# Side-chain swaps in a minibinder against a DUF6933 protein

The starting design was a helical, 75-residue minibinder set against a DUF6933 domain-containing protein from Gammaproteobacteria.

Target sequence: MLVFNLSKAAAEFFTVTRKGEKISCIEPAPHKTIAESIKTPFFPKDIEAQKNNDFQWQWVVHCVSVKRQKYLLVMDYHSRYCLTFPAGKKGDQYEFFNLVEKHLKSTFRYIAHEKMINTVEVDSCVDVYNSLVNTCAFYQRGDRSVQAHINEVVWHLERLCFEDGMIKENIDCLRFNLFTGQIPRRIKGNKDYLFPNQEYLSYWLKAFSAENRVPFINNDNIIDFSQYVKKC

Starting binder sequence: MTLQEILEKHGMSPETAQEFVEDLIEIIEETRDEQAESKKIRELLDRYGFDIDALSMADTSELYNGLADVFDEVD

Predicted starting complex, target first:
């Protein structure tokens, strides 16, 4: 499951008014903090966690406007890798999920290719991801240290948009996200700086290794209901 | 580099930089609303005359990591 932890601004983006009523995909959080939720879920390589479908990948989501264009900033809680892209339609959680999956997979494929990981191994990791990640959830909660790192990405985004031009195409998103993924991060409990590009690749290779594959799940042979059923 | 060290690098006395960090911690402990906290932190930076936009990219990274460290220590 992808877990999207929304800032107040991101929560407002996912809320629409219809006939005087506010409608959103946001649910009550299972725990007050993101850190508490992480202590409960297992990594995918644990067979017991796979059987229980307890896998959760925690992301922090923020929304900003730059020159009348809304952008979503979707930061991995662990690696601090940030997926920054033009926001789609307000309140459309299904379009959002599809955009996030597109960017998170294209980032992995690009970094893995740069590190000379062969295509068969990369495709295997993506297949394991697809077997484990079938749903998402939306909560309104945050983490102040993650938000500080998001705010630096916003600082770079604003400068880029005002100096060089707006981000529109997927290749422009990938270039910006790889750039901000080179910014060293300090995270509590770590002695050294983390580099989001390196940590993101490491997470993919560890979490979605072939040993973590869920039997009987294959996107080629099963209708991916995420496109039809709205995984949120 | 700690938040206090980056502030000192950019012209704060050790005493002034320590006062900034103490005021920051007070804001974090007293403020519940995310947007109000962000506003108070921007006002704190302005009160101490600190211009984030004048920093190099490397020093900007150290500043935001320093802020993240303080948040992690309080939380």
């Amino acid at each position: 499951m992808l877990v999207f932890n929304l800032s107040k601004a991101a929560a407002e983006f996912f809320t629409v008014t219809r006939k005087g009523e506010k409608i959103s995909c946001i649910e009550p959080a299972p725990h007050k903090t993101i850190a508490e939720s992480i202590k409960t879920p297992f990594f995918p390589k644990d067979i017991e966690a796979q059987k229980n479908n307890d896998f959760q990948w925690q992301w922090v989501v923020h929304c900003v406007s730059v020159k009348r264009q809304k952008y979503l900033l979707v930061m991995d809680y662990h690696s601090r890798y940030c997926l920054t892209f033009p926001a789609g339609k307000k309140g459309d959680q299904y379009e959002f999920f599809n955009l996030v999956e597109k960017h998170l997979k294209s980032t992995f494929r690009y970094i893995a290719h740069e590190k000379m990981i062969n295509t068969v191994e990369v495709d295997s990791c993506v297949d394991v991801y697809n077997s484990l990640v079938n749903t998402c959830a939306f909560y309104q909660r945050g983490d102040r240290s993650v938000q500080a790192h998001i705010n630096e990405v916003v600082w770079h985004l604003e400068r880029l948009c005002f100096e060089d031009g707006m981000i529109k195409e997927n290749i422009d998103c990938l270039r910006f996200n790889l750039f901000t993924g080179q910014i060293p991060r300090r995270i509590k409990g770590n002695k050294d700086y983390l580099f989001p590009n390196q940590e993101y690749l490491s997470y993919w290779l560890k979490a979605f290794s072939a040993e973590n594959r869920v039997p009987f799940i294959n996107n080629d042979n099963i209708i991916d209901f995420s496109q039809y059923v709205k995984k949120c | 580099m700690t938040l206090q060290e980056i502030l000192e690098k950019h012209g704060m006395s050790p005493e002034t930089a320590q006062e900034f960090v103490e005021d920051l911690i007070e804001i974090i402990e007293e403020t519940r609303d995310e947007q109000a906290e962000s506003k108070k932190i921007r006002e704190l930076l302005d009160r101490y005359g600190f211009d984030i936009d004048a920093l190099s990219m490397a020093d900007t990274s150290e500043l935001y990591n320093g802020l993240a460290d303080v948040f992690d220590e309080v939380d």

The binder's fourth helix lay along the target helix running from R144 to R159 and reached the loop around R186. Its third helix met the target's S7, K8 and R144. All structures and rankings described here were computed, and none came from an experiment. Each variant carried several binder swaps and was compared with the reference, the highest-ranking design at that point.

## E37→Y, S61→N and N65→E

This variant ranked far worse than the starting design, and no reliable placement on the target emerged. Binder E37 had formed a salt bridge with target R144, and S61 a backbone hydrogen bond with target E152. N65 had hydrogen-bonded to the target's H149 and the backbone of P184 and R186. Glutamate cannot donate hydrogen bonds as an amide does, which may have mattered.

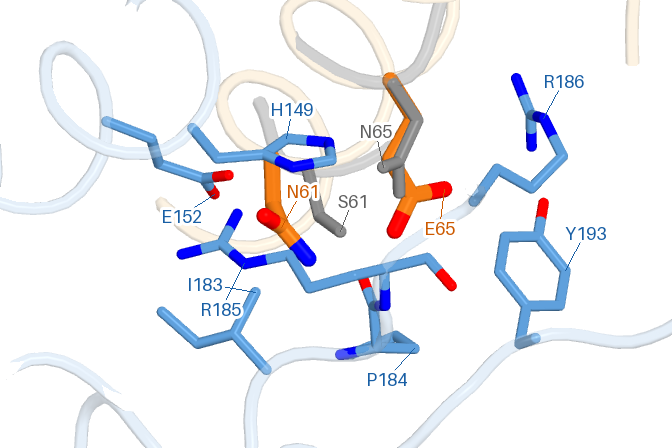
N65→E and S61→N laid onto the reference pose near target H149, E152 and R186, with old side chains gray, new ones orange and target residues blue. The close-ups each come from a single predicted structure, whose polar contacts are dashed; only those that persist from model to model count as bonds in the text.

## E34→Q, E37→M and D69→S

These swaps also ranked far lower, leaving the binding mode uncertain. Binder E34 had rested against target S7, while E37 and D69 had paired with target R144 and R186. Removing acids that faced an arginine-rich surface plausibly cost electrostatic attraction.

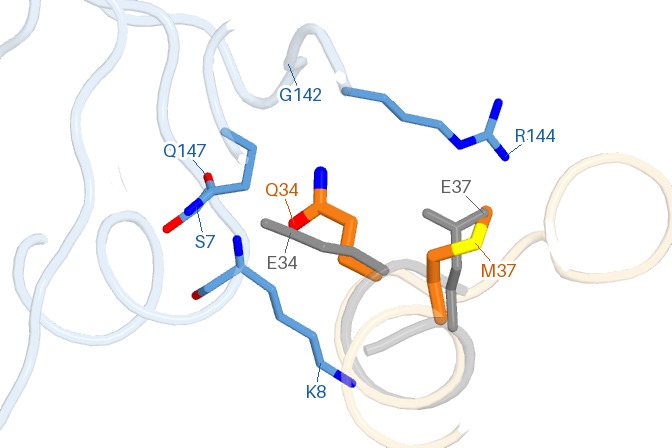
E34→Q and E37→M laid onto the reference pose beside target S7, K8 and R144.

## M57→H, Y64→W and F71→Y

The variant with these fourth-helix swaps ranked worse. Binder position 57 moved from target H156 to F179, W64 kept the tyrosine's contacts with target N151 and E152, and Y71 lost touch with target S145. The larger rings may have disturbed the seating of the helix, since binder E62 also lost its salt bridge to target R186.

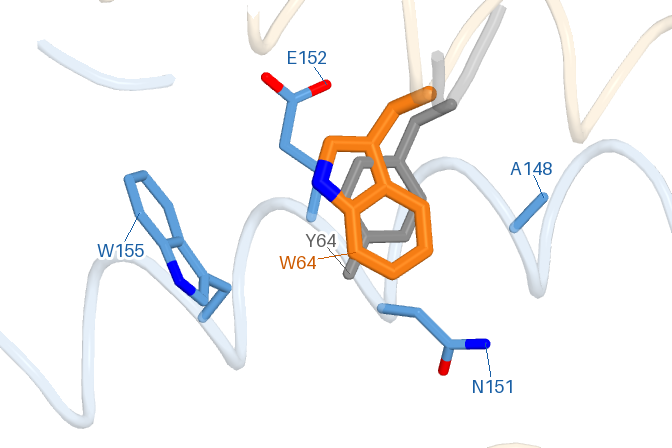
Y64→W beside target A148, N151, E152 and W155.

## H10→N and S61→A

This pair ranked higher and became the reference. Binder position 10, in the first helix, made no lasting contact with either side chain. A61 kept the backbone hydrogen bond to target E152 and newly nestled against target P184, while binder I52 gained contact with target W155. A methyl group suits a proline ring better than a hydroxyl does, making S61→A the likelier contributor, although it was not tested alone.

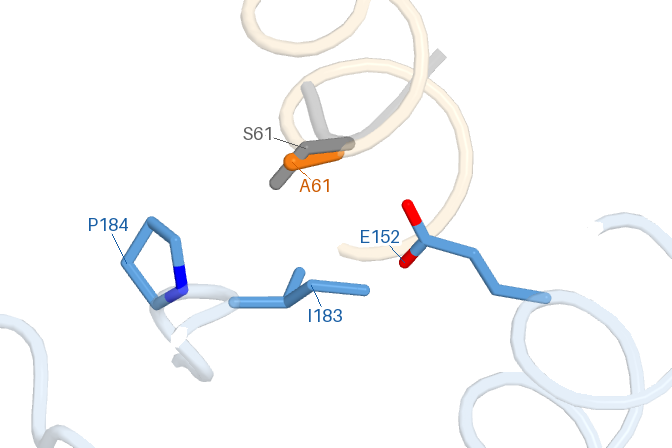
S61→A among target E152, I183 and P184.

## N65→W and D75→Y

With these swaps the design ranked far lower and could not be placed with confidence. Tryptophan probably could not reproduce the compact hydrogen-bond network of binder N65 between the target's H149 and its R186 loop. Tyrosine at the binder's C-terminus also removed the charge that had paired with target R144.

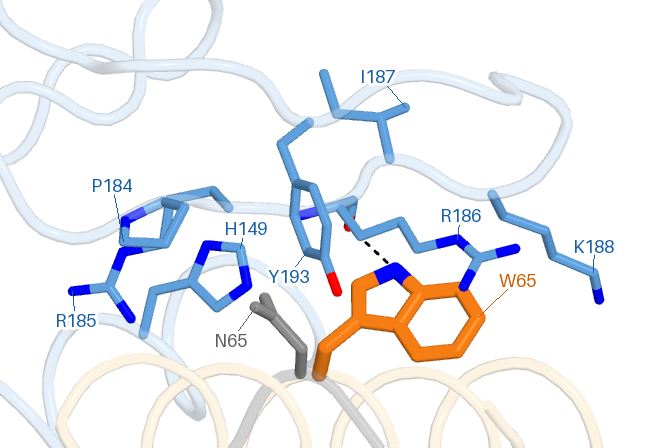
N65→W among target H149, P184, R185, R186 and Y193.

## S38→N and N65→Y

The ranking was far worse for this pair, again without a dependable structure of the complex. Binder S38, in the third helix, had only grazed target N151. Suspicion therefore fell mainly on position 65, where a bulky ring replaced an amide closely matched to the target's loop backbone.

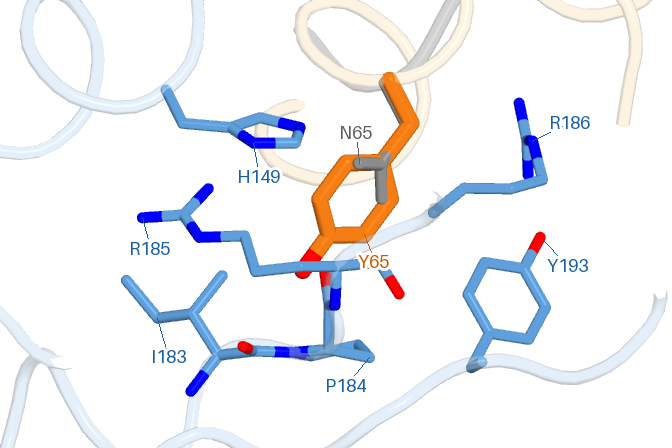
N65→Y laid onto the reference pose near target H149, P184 and R186.

## I28→K, Y64→N and D69→N

This combination ranked far below the reference, and its position on the target was unresolved. K28 put a positive charge where the binder's second helix had met target R144. N64 gave up the ring lying against target N151 and E152, and N69 neutralized a partner of target R186. Any of these could have contributed.

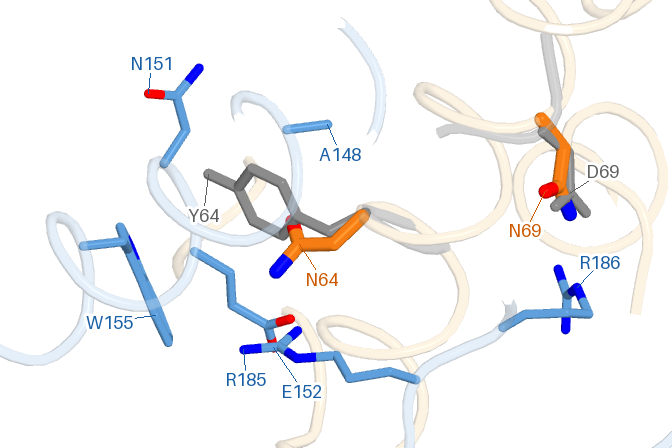
Y64→N and D69→N laid onto the reference pose near target N151, E152 and R186.

## Q35→N, S38→N and Y64→V

The variant ranked about level with the reference, which was retained. The shorter binder N35 drew back from target K8, and N38 remained marginal at target N151. V64 left N151 but touched the target's A148, H149, E152 and W155, so a ring was apparently not essential there. That S38→N was tolerated here also pointed to N65→Y as the trouble in the earlier pair.

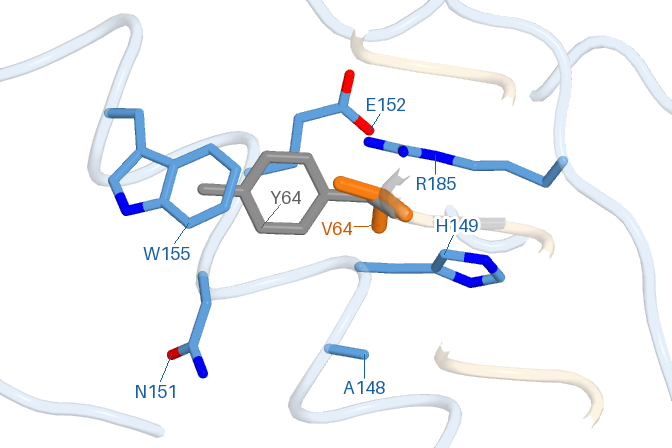
Y64→V against target A148, H149, E152 and W155.

## T60→V, Y64→F and L67→M

Together these ranked better, and all three were carried forward. Binder V60 stayed against target E152 but lost the threonine's contact with W155. F64 preserved the contacts with target N151 and E152, and M67 just reached target A148, where leucine had made no consistent contact. The swaps at 60 and 64 each removed a hydroxyl, possibly making this face of the helix easier to bury.

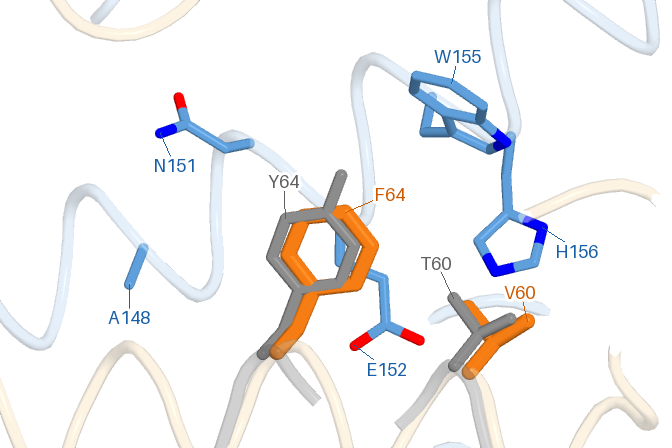
Y64→F and T60→V beside target N151, E152 and W155.

## M57→L, N65→E and D75→L

This set ranked far lower than the new reference. Binder E65 kept hydrogen bonds to target H149 and R186 and gained a salt bridge with R185. However, it lost the bond to the P184 backbone and sat near the like charge of target E152, costs that may have outweighed the new ion pair. L75 forfeited the salt bridge to target R144, and L57 only brushed target F179 and nearby residues.

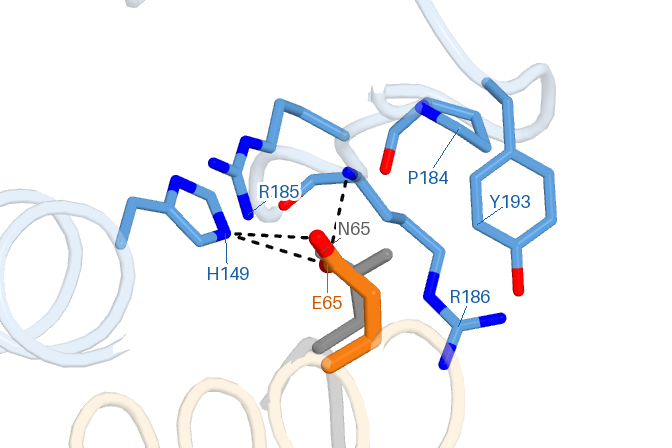
N65→E among target H149, P184, R185 and R186.

## I52→E, A61→S and F64→Y

These swaps, two of them reversions, ranked far worse. Binder E52, in the loop before the fourth helix, still lay against target W155, but placed a charge beside the ring where a hydrocarbon had been. S61 traded nonpolar contact with target P184 for a hydrogen bond to its backbone, and Y64 kept the same partners. Added polarity at close-fitting positions was a plausible cause.

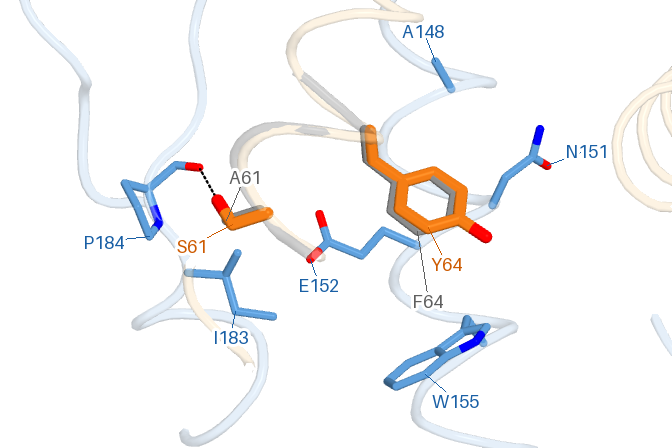
F64→Y and A61→S near target N151, E152 and P184.

## M1→R, R42→D and D69→S

Here too the variant ranked far lower. Binder R1 kept the backbone hydrogen bond to target R186, but brought a positive side chain toward that arginine. Reversing the charge at position 42, in the third helix, broke a salt bridge to target E158. S69 scarcely reached R186, and binder E62 lost its bridge to it as well. The pattern suggested a loss of charge complementarity.

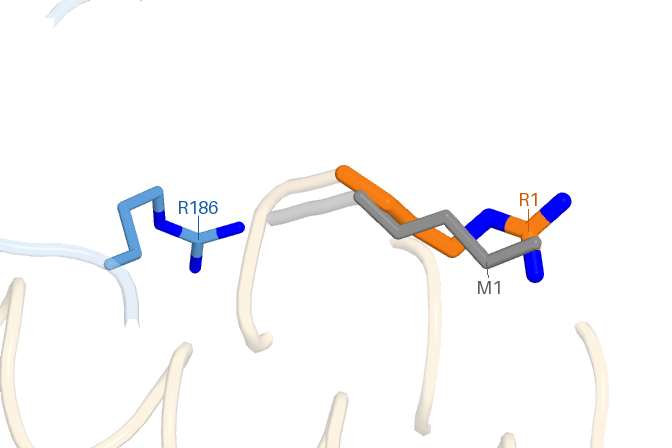
M1→R beside target R186.

## E34→D, D53→H and D75→M

The resulting design ranked worse. Binder D34 gained a hydrogen bond to target S7 but no longer reached Q147. H53 leaned on target W155 in place of a salt bridge with R159, and M75 touched target R144 without pairing with its charge. The new contacts apparently did not repay the lost ion pairs.

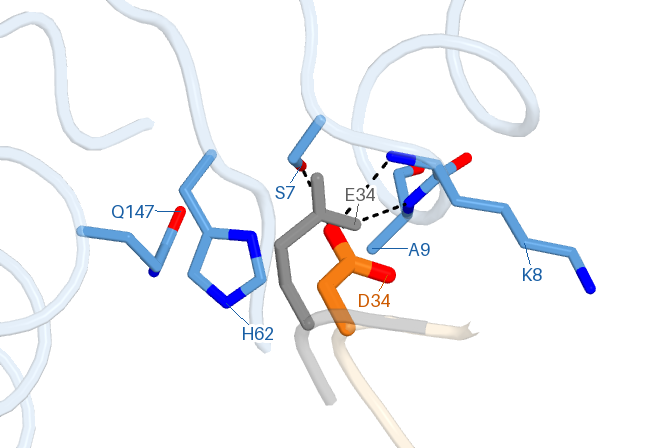
E34→D near target S7, K8 and Q147.

## I52→L, V60→F and E62→T

A far lower ranking followed these swaps. Binder L52 maintained contact with target W155, and F60 reached both E152 and W155. T62, however, lost the glutamate's salt bridge to target R186 and its hydrogen bond to Y193. Threonine was probably too short to reach them, though crowding by F60 could not be excluded.

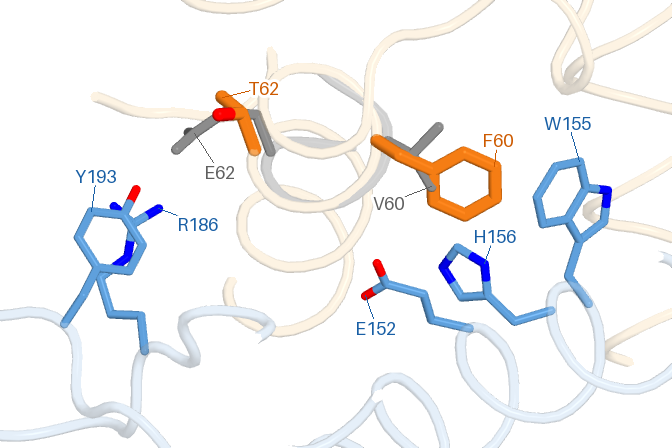
V60→F and E62→T near target E152, W155, R186 and Y193.

## I41→L, F64→Y and G66→L

This variant ranked far worse. Binder position 41 stayed clear of the target, Y64 retained target N151 and E152, and L66 skimmed target R186 as glycine had. Elsewhere, binder M1 lost its hydrogen bond to R186 and I28 stopped resting on target R144. The contacts at the swapped positions did not explain the drop.

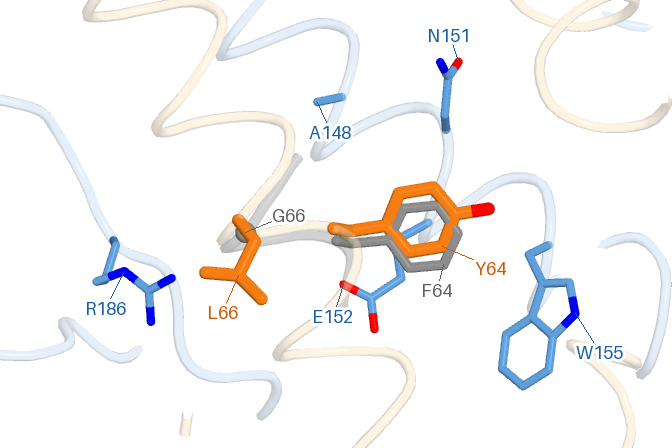
F64→Y and G66→L near target N151, E152 and R186.

## I28→Q, R42→K and D75→G

The design ranked lower with these changes. Binder Q28 kept the isoleucine's contacts with target R144, and K42 preserved the salt bridge to target E158. The clearest local loss was at G75, which had no side chain to pair with R144, although the other swaps may have shared the blame.

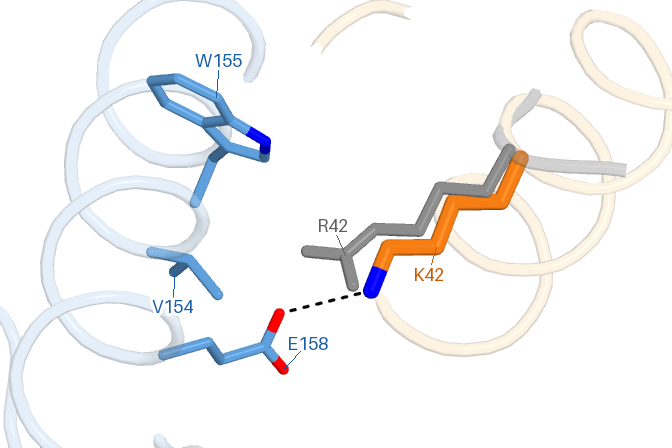
R42→K beside target V154, W155 and E158.

## S38→A, M57→L and F71→A

This combination ranked higher and replaced the reference. Binder A38 remained at the fringe of target N151. L57 moved from target F179 to I223 and F225, a hydrophobic patch suited to leucine. A71 still touched target R144 while giving up S145 and A148, so the phenyl ring was dispensable in this setting. M57→L had also appeared in a variant that ranked far lower, without settling on this patch, so its effect probably depended on the accompanying swaps.

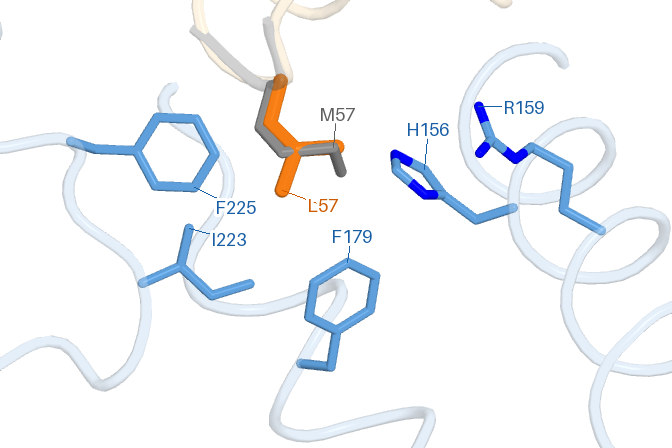
M57→L among target H156, F179, I223 and F225.

## S13→D and A58→E

The ranking was essentially unchanged, and the pair was not adopted. Binder position 13 lay in a loop and did not engage the target. E58 lost the alanine's backbone hydrogen bond to target Y228, and L57 slipped off target F225. These peripheral contacts seemed to count for little.

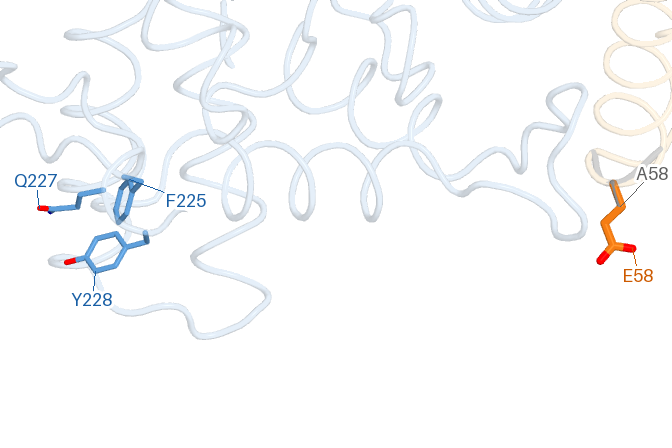
A58→E near target F225, Q227 and Y228.

## The final design

The best design carried H10→N, S38→A, M57→L, T60→V, S61→A, Y64→F, L67→M and F71→A. It ranked far better than the starting design, and its interface was predicted with confidence.

Final binder sequence: MTLQEILEKNGMSPETAQEFVEDLIEIIEETRDEQAEAKKIRELLDRYGFDIDALSLADVAELFNGMADVADEVD

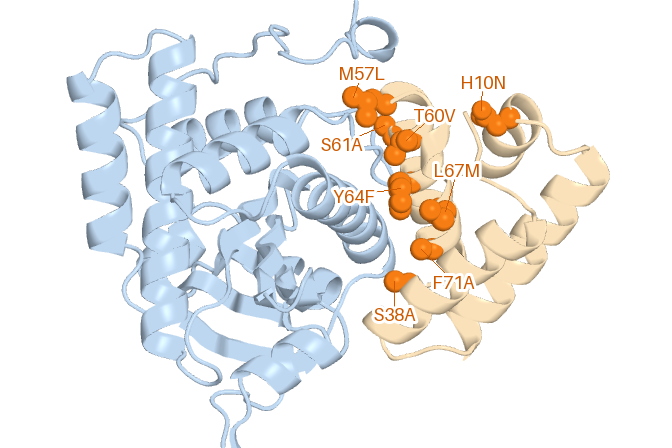
The final complex, with the target pale blue, the binder pale orange and side chains that differ from the start shown as orange spheres.

## What the predictions favor

The predictions favored a fourth helix with a polar anchor at the target's R186 loop. Binder N65 supplied an amide for target H149 and the loop backbone, while E62 and D69 supplied acids for R186. Every variant replacing one of these ranked far lower, though always alongside other swaps.

Beside that anchor, the predictions favored nonpolar binder residues of modest size: alanine at 61 against target P184, valine at 60 and phenylalanine at 64 along target E152, isoleucine at 52 on target W155, and leucine at 57 near target I223 and F225. Alanine sufficed at 71.

At the rim, they favored opposite charges, with binder D33 facing target K8, R42 facing E158 and D53 facing R159. Variants that replaced binder D75 consistently ranked lower, although its bridge to target R144 was absent from the final model. The changes to avoid, by these predictions, were bulk or negative charge at 65, added polarity on the nonpolar face, and removing acids or adding bases opposite the target's arginines.